A nanobody against a helical face of a polymerase beta-like domain

An aspartate sits on a helix of the target, one turn from an arginine and a lysine and next to a methionine, so that a partner meets both charges and a hydrophobic surface within a short span. The target is a DNA polymerase beta-like N-terminal domain-containing protein from Chloroflexota, and the binder is a nanobody, numbered sequentially along its chain. All structures and changes in binding here come from computation, not experiment.

Target: MENAEIAEVFRKIADMLEARKDNVFKIRAYRKAAESIEALNEPLKNFVRADRLREVPGVGTAIAKKISELVSTGKLGFYDRLKTEASGDNTPKPDSKGEKAR

Starting binder: QVQLQESGGGLVQPGGSLRLSCAASGSTSSINNMGWYRQDPGKGRELVALIYDDGYIIYAGSVKGRFTISRDNAKNTVYLEMSSLKPEDTAVYYCNARVRRGILLPEDFWGQGTQVTVSS

The aspartate is the target's D15, and its neighbours are R11, K12 and M16. In the starting design, CDR2 covers D15, K12 and M16, CDR3 lies toward R11, E35 and E38, and framework residues meet E18, A19 and K21. Each trial edits the parent sequence, meaning the best design so far, and is compared with it.

The first trial is Y59→W + L104→G. The binder's Y59, in CDR2, only grazes the target's A19, as L104 in CDR3 grazes E38. The variant is predicted to bind much worse. W59 still only grazes A19, and G104 has no lasting contact. Such small changes do not explain the loss, though glycine may loosen the loop.

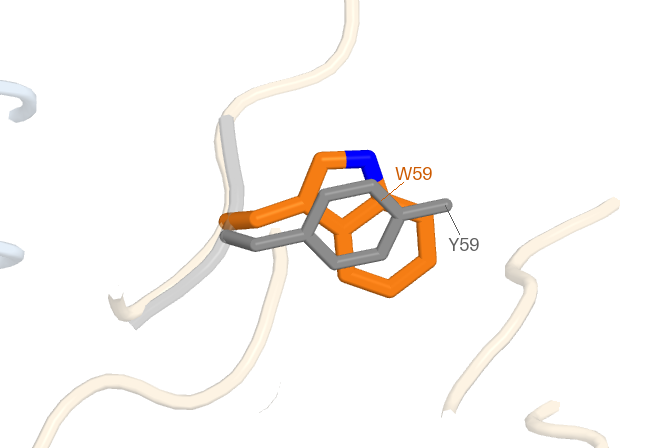
Y59→W, with no target residue near enough to draw; close-ups show the old side chain gray, the new one orange and target residues blue. In every panel, a dashed line is a polar contact in that particular model; only those that persist from model to model count as bonds in the text.

R98→E reverses a CDR3 charge that forms a salt bridge with the target's D15 and packs on R11, close to the like charges of R11 and R31. Predicted affinity is lower than the parent's. The binder shifts to a different pose, where E98 pairs with the target's K65 and K66. An acid facing D15 probably disfavors the original arrangement.

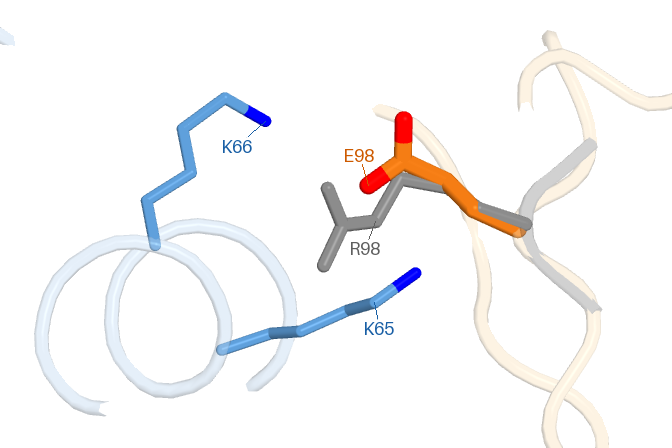
R98→E with target K65 and K66, the old binder laid onto the new pose.

R98→Q + L104→T makes that same D15 partner neutral and shortens the leucine near E38. Computationally, the variant compares very poorly with the parent, and no reliable pose emerges. Losing the salt bridge is a plausible cause, but the two edits cannot be separated.

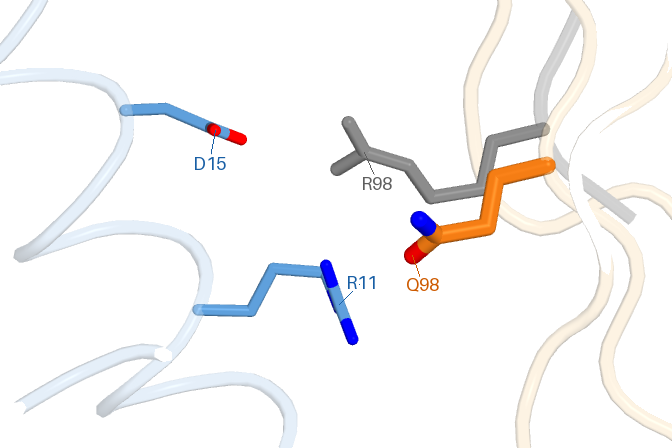
R98→Q with target R11 and D15.

Y52→F removes the hydroxyl from a CDR2 tyrosine that packs on the target's K12 and hydrogen-bonds to D15. Binding is expected to be far weaker, and the binder has no dependable placement. Since the ring remains, the hydroxyl's bond to D15 appears to be an anchor.

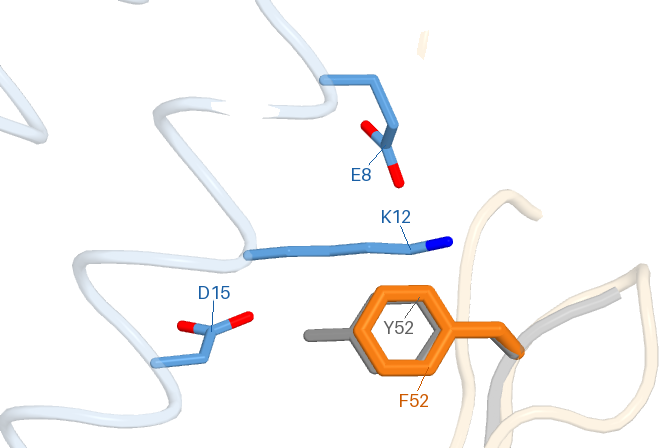
Y52→F on the parent's pose, with target E8, K12 and D15.

P106→T replaces a CDR3 proline resting on the target's R11 and E38. The modelled association is weaker than the parent's. T106 merely brushes R11, and a new contact between binder K64 and target S87 does not compensate. Reduced packing may be the cost.

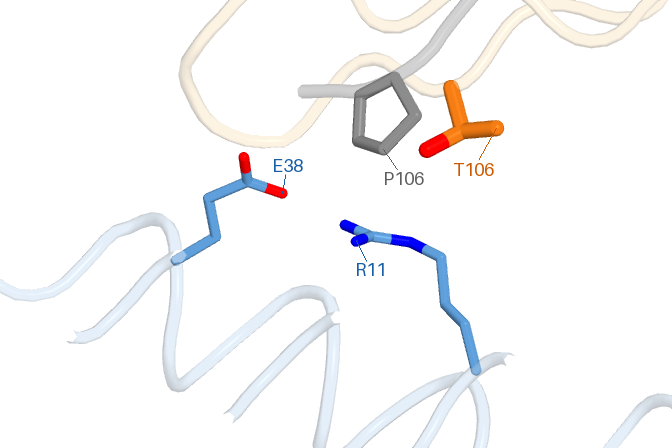
P106→T with target R11 and E38.

I58→D + R100→W changes a CDR2 isoleucine packed on the target's D15 and M16, and a CDR3 arginine that pairs with E38 near the like charge of R11. The variant performs far worse in prediction, with no settled pose. Either edit could be responsible, since one puts an acid beside D15 and the other removes a salt bridge.

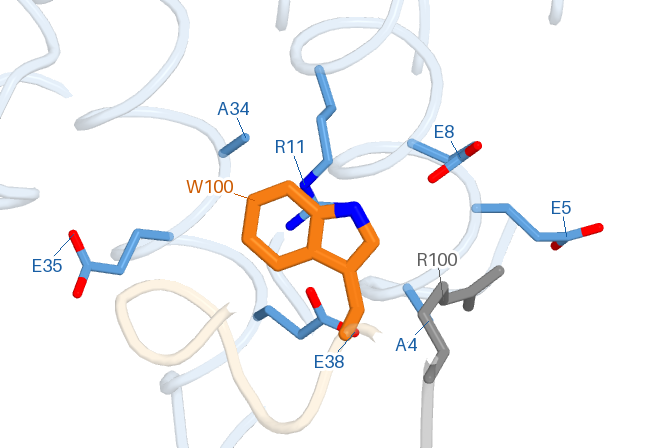
R100→W on the parent's pose, with target residues including E8, R11 and E38.

L50→M + Y56→R alters two CDR2 residues. L50 packs on the target's D15, while Y56 lies on M16 and K83 and hydrogen-bonds to the K83 backbone. This variant is predicted to bind much worse, and its pose is uncertain. Arginine may be unwelcome near the target's lysines, although the methionine could also contribute.

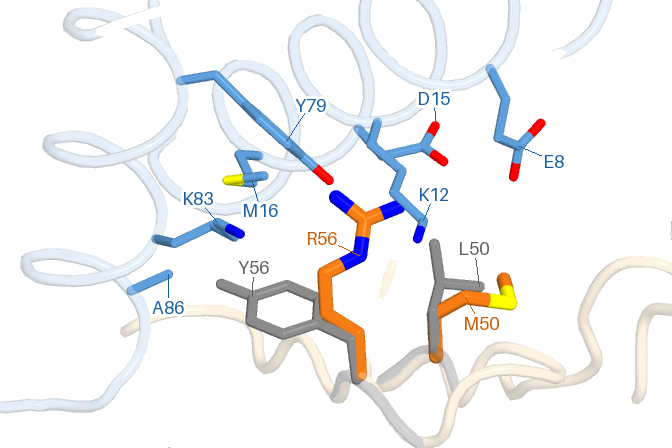
L50→M + Y56→R on the parent's pose, with target residues including D15, M16 and K83.

R100→F exchanges the partner of the target's E38 for an aromatic ring, this time alone. Predicted affinity falls sharply, and no trustworthy complex forms. Relief from repulsion by R11 apparently counts for little beside the loss of a positive charge among the target's glutamates.

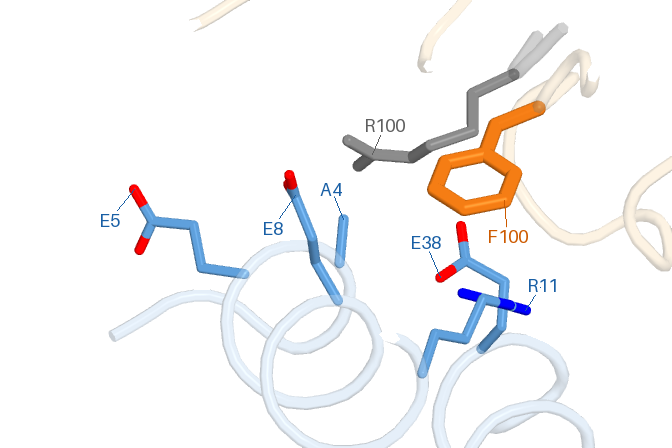
R100→F with target A4, E5, E8, R11 and E38.

Y56→F keeps the ring that lies on the target's M16 and K83 but removes the group bonding to the K83 backbone. Computed binding compares favorably with the parent's, and F56 is carried forward. It packs on K12 as well as M16 and K83. This position seems to depend on nonpolar contact, which the long carbon stems of lysines can supply.

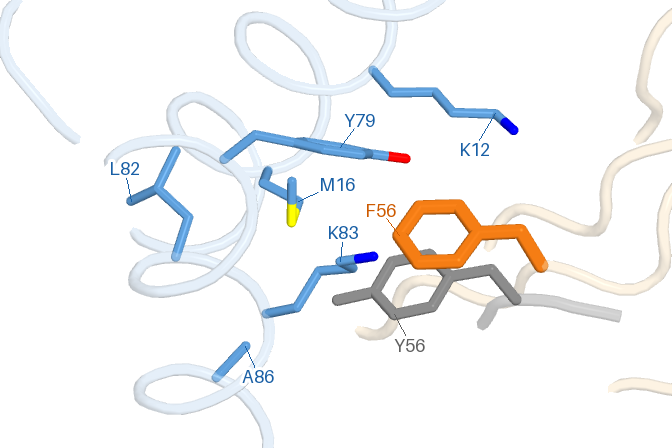
Y56→F with target residues including K12, M16 and K83.

Y52→R + P106→R replaces the tyrosine that touches the target's K12 and D15, and the proline, now only lightly against R11 and E38. Much weaker binding is expected, and the pose is unresolved. Each arginine would lie near a positive target residue, and the tyrosine hydroxyl is gone, so several causes are possible.

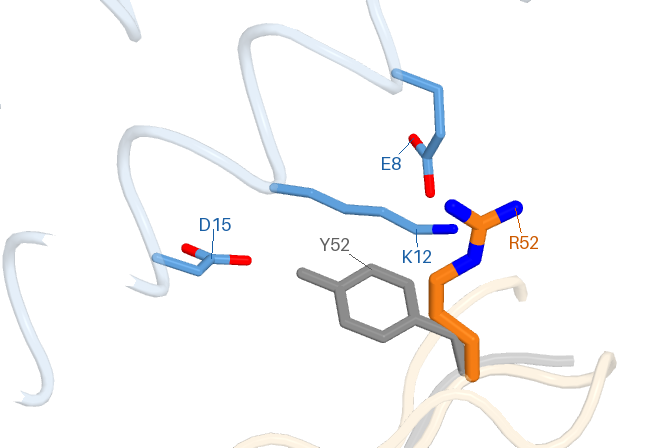
Y52→R on the parent's pose, with target E8, K12 and D15.

S30→N + Y52→W pairs a CDR1 position that has no regular target contact with a larger ring at the K12 and D15 site. The modelled association is far weaker. N30 stays clear of the target. W52 packs on K12 and D15 without the hydrogen bond, and the binder's R100 loses its salt bridge to E38. As with phenylalanine, an aromatic ring alone seems insufficient.

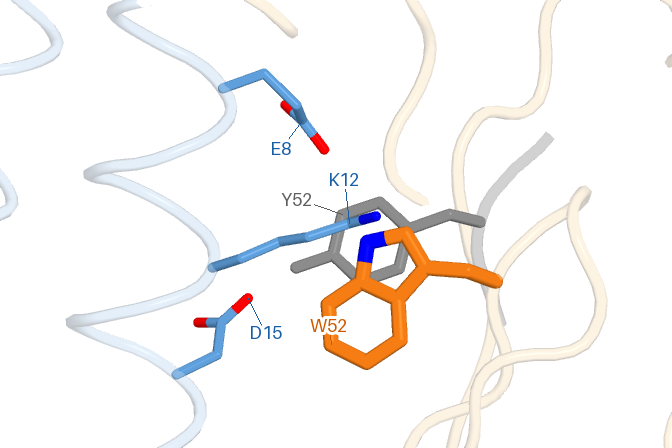
Y52→W with target E8, K12 and D15.

I58→K puts a charge in place of the isoleucine covering the target's D15 and M16. The variant performs far worse than the parent in prediction, and finds no convincing pose. Lysine might have paired with D15, yet variants with either charge here fare badly, which suggests that the position needs nonpolar packing.

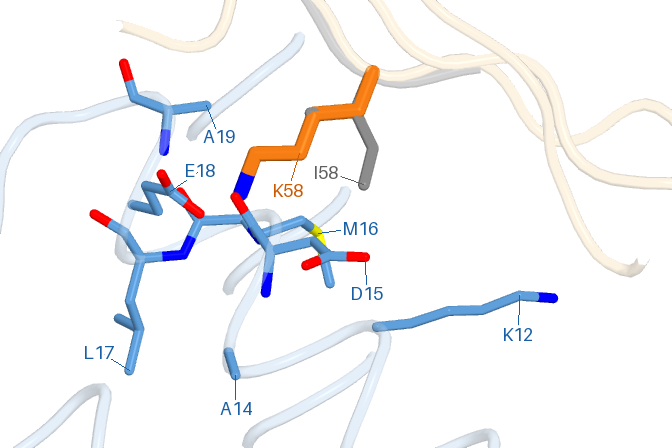
I58→K on the parent's pose, with target residues including D15, M16 and A19.

D54→E + L105→K lengthens the CDR2 acid paired with the target's K12 and adds a charge to the CDR3 position resting on E35. The variant is predicted to bind about as well as the parent, which is retained. E54 keeps its salt bridge, K105 forms one with E35, and the binder's R100 gains one with E8. Exposed ion pairs may barely repay the water they displace.

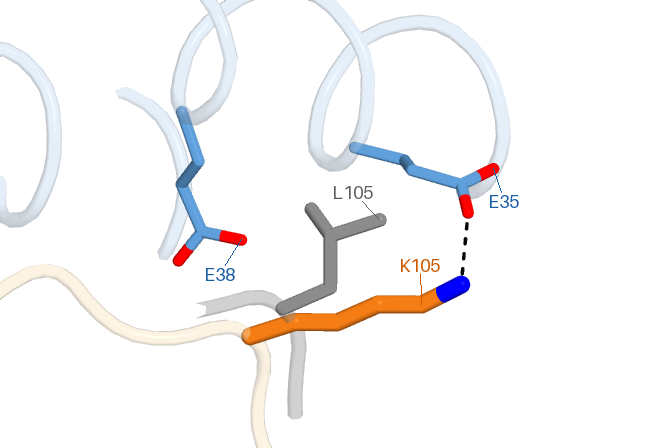
L105→K with target E35 and E38.

R101→P changes a CDR3 residue with no persistent target contact. Predicted affinity is similar, and the edit is not kept. P101 packs on the target's E38, while the binder's R100 loses its bridge to E38 and R98 moves away from R11, giving up both packing and repulsion. These changes may roughly cancel.

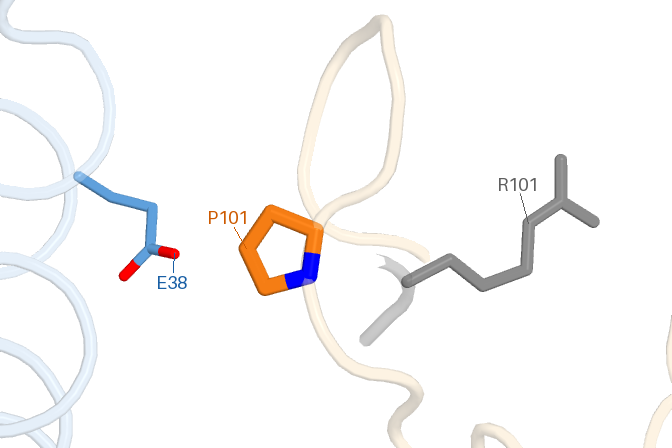
R101→P with target E38, the old binder laid onto the new pose.

N33→R + L105→P changes a CDR1 asparagine that makes no lasting contact and the leucine on the target's E35. Computationally, the variant binds better than the parent, and both edits are carried forward. R33 forms a salt bridge with D15, and P105 lightly touches R11 and E35. The binder's R98 again leaves R11, and R100 leaves E38. The new bridge is an attractive explanation, but proline may also help by shaping the loop, and neither edit is tested alone.

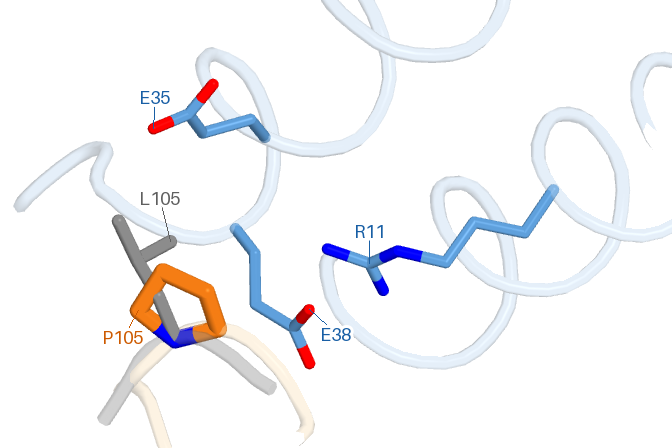
L105→P with target R11, E35 and E38.

P106→S replaces the proline packed on the target's R11, which now follows another proline. Binding is expected to be on par with the parent's, so P106 stays. S106 only skims R11. Threonine lost similar packing at a cost in an earlier parent, so the value of this contact may depend on the substitute or the surrounding loop.

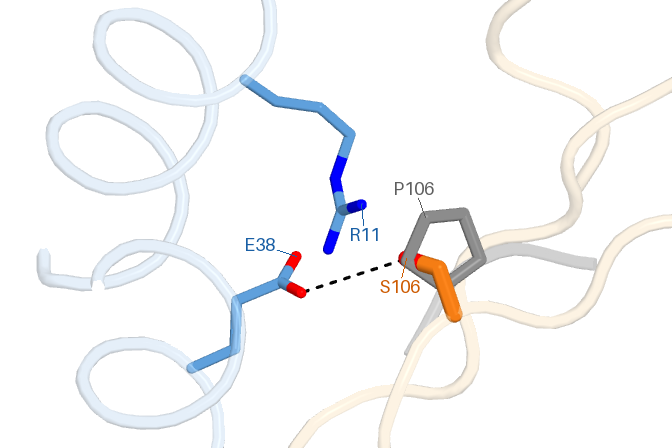
P106→S with target R11 and E38.

F56→Y restores the hydroxyl to the ring on the target's M16 and K83. The modelled association is about as strong as the parent's, and F56 remains. Y56 regains the K83 backbone bond and also packs on K12, but hydrogen bonds from binder N32 to target E8 and from binder K64 to the E85 backbone disappear. In neither parent does this hydroxyl bring a net benefit.

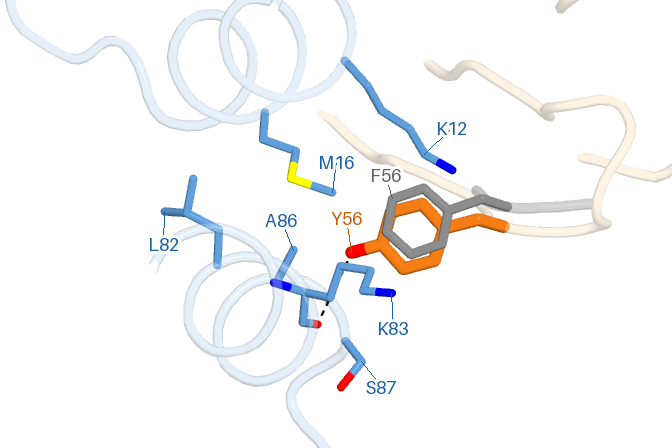
F56→Y with target residues including K12, M16 and K83.

N32→H + G102→R changes the CDR1 residue hydrogen-bonded to the target's E8 and a CDR3 glycine just reaching E38. The variant performs on par with the parent in prediction and is set aside. H32 only brushes E8, and R102 finds no regular partner. The bond to E8 therefore seems dispensable.

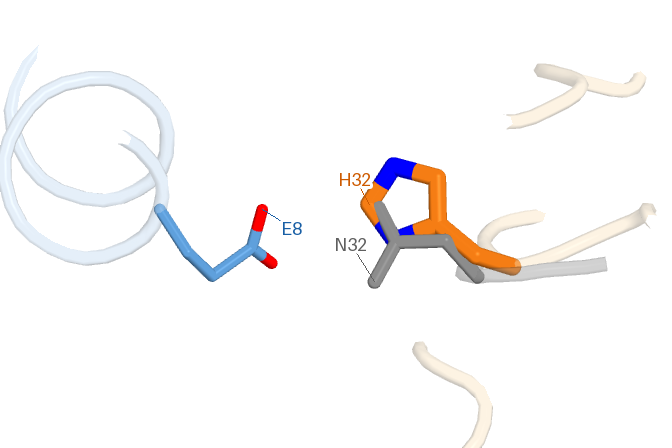
N32→H with target E8.

F56→L swaps the ring on the target's M16 and K83 for a smaller, branched hydrocarbon. The variant is predicted to bind better and becomes the parent sequence. L56 packs on K12 and K83, although the M16 contact is lost and the binder's D53 comes near the like charge of E8. Leucine may fit better between the lysine stems, but the contacts alone do not account for the gain.

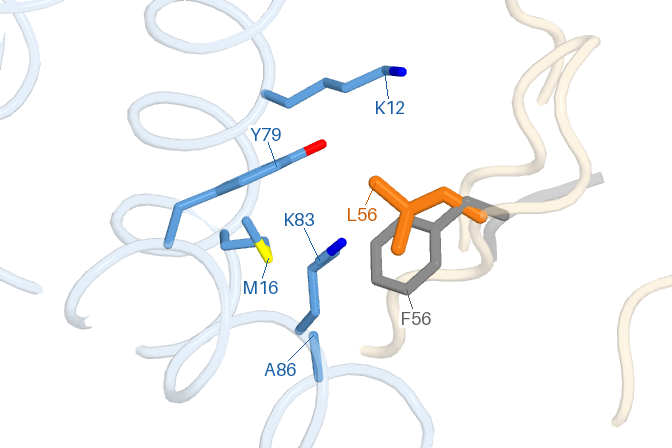
F56→L with target K12, M16, Y79, K83 and A86.

The best design overall carries N33→R + Y56→L + L105→P. It is predicted to bind far better than the starting design, and its interface is modelled with confidence.

Final binder: QVQLQESGGGLVQPGGSLRLSCAASGSTSSINRMGWYRQDPGKGRELVALIYDDGLIIYAGSVKGRFTISRDNAKNTVYLEMSSLKPEDTAVYYCNARVRRGILPPEDFWGQGTQVTVSS

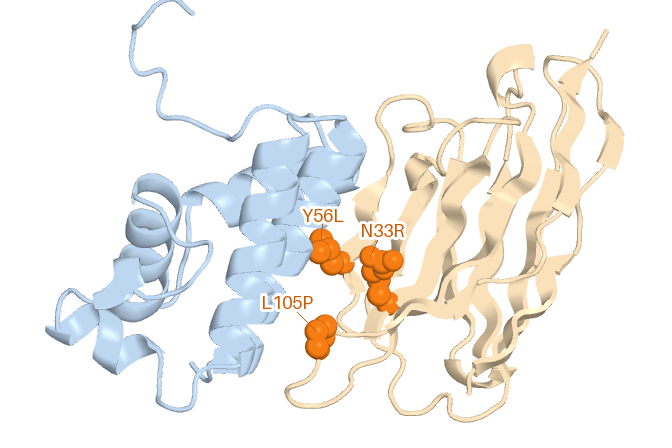
The final complex, with the target pale blue, the binder pale orange and the side chains that differ from the start as orange spheres.

The predictions favor a binder organized around the target's D15. Tyrosine at binder position 52 gives it a hydrogen bond, R33 gives it a salt bridge, and L50 and I58 pack against it, with I58 also covering M16. Position 54 meets the target's K12 with an acid, either aspartate or glutamate. Position 56 does best with a nonpolar side chain against K12 and K83, leucine being preferred to phenylalanine. The framework's E46 and L47 extend the interface to K21, E18 and A19.

In CDR3, the predictions favor arginine at position 100, whose partner shifts from the target's E38 to E8, and accommodate prolines at 105 and 106 against E35 and R11. Arginine at 98 matters in the starting design, although it has no steady contact in the final one. The changes to avoid are replacing Y52, placing a charge at 58, an acid at 98 or an aromatic ring at 100. Extra salt bridges and hydrogen bonds at the margins do not reliably improve predicted binding.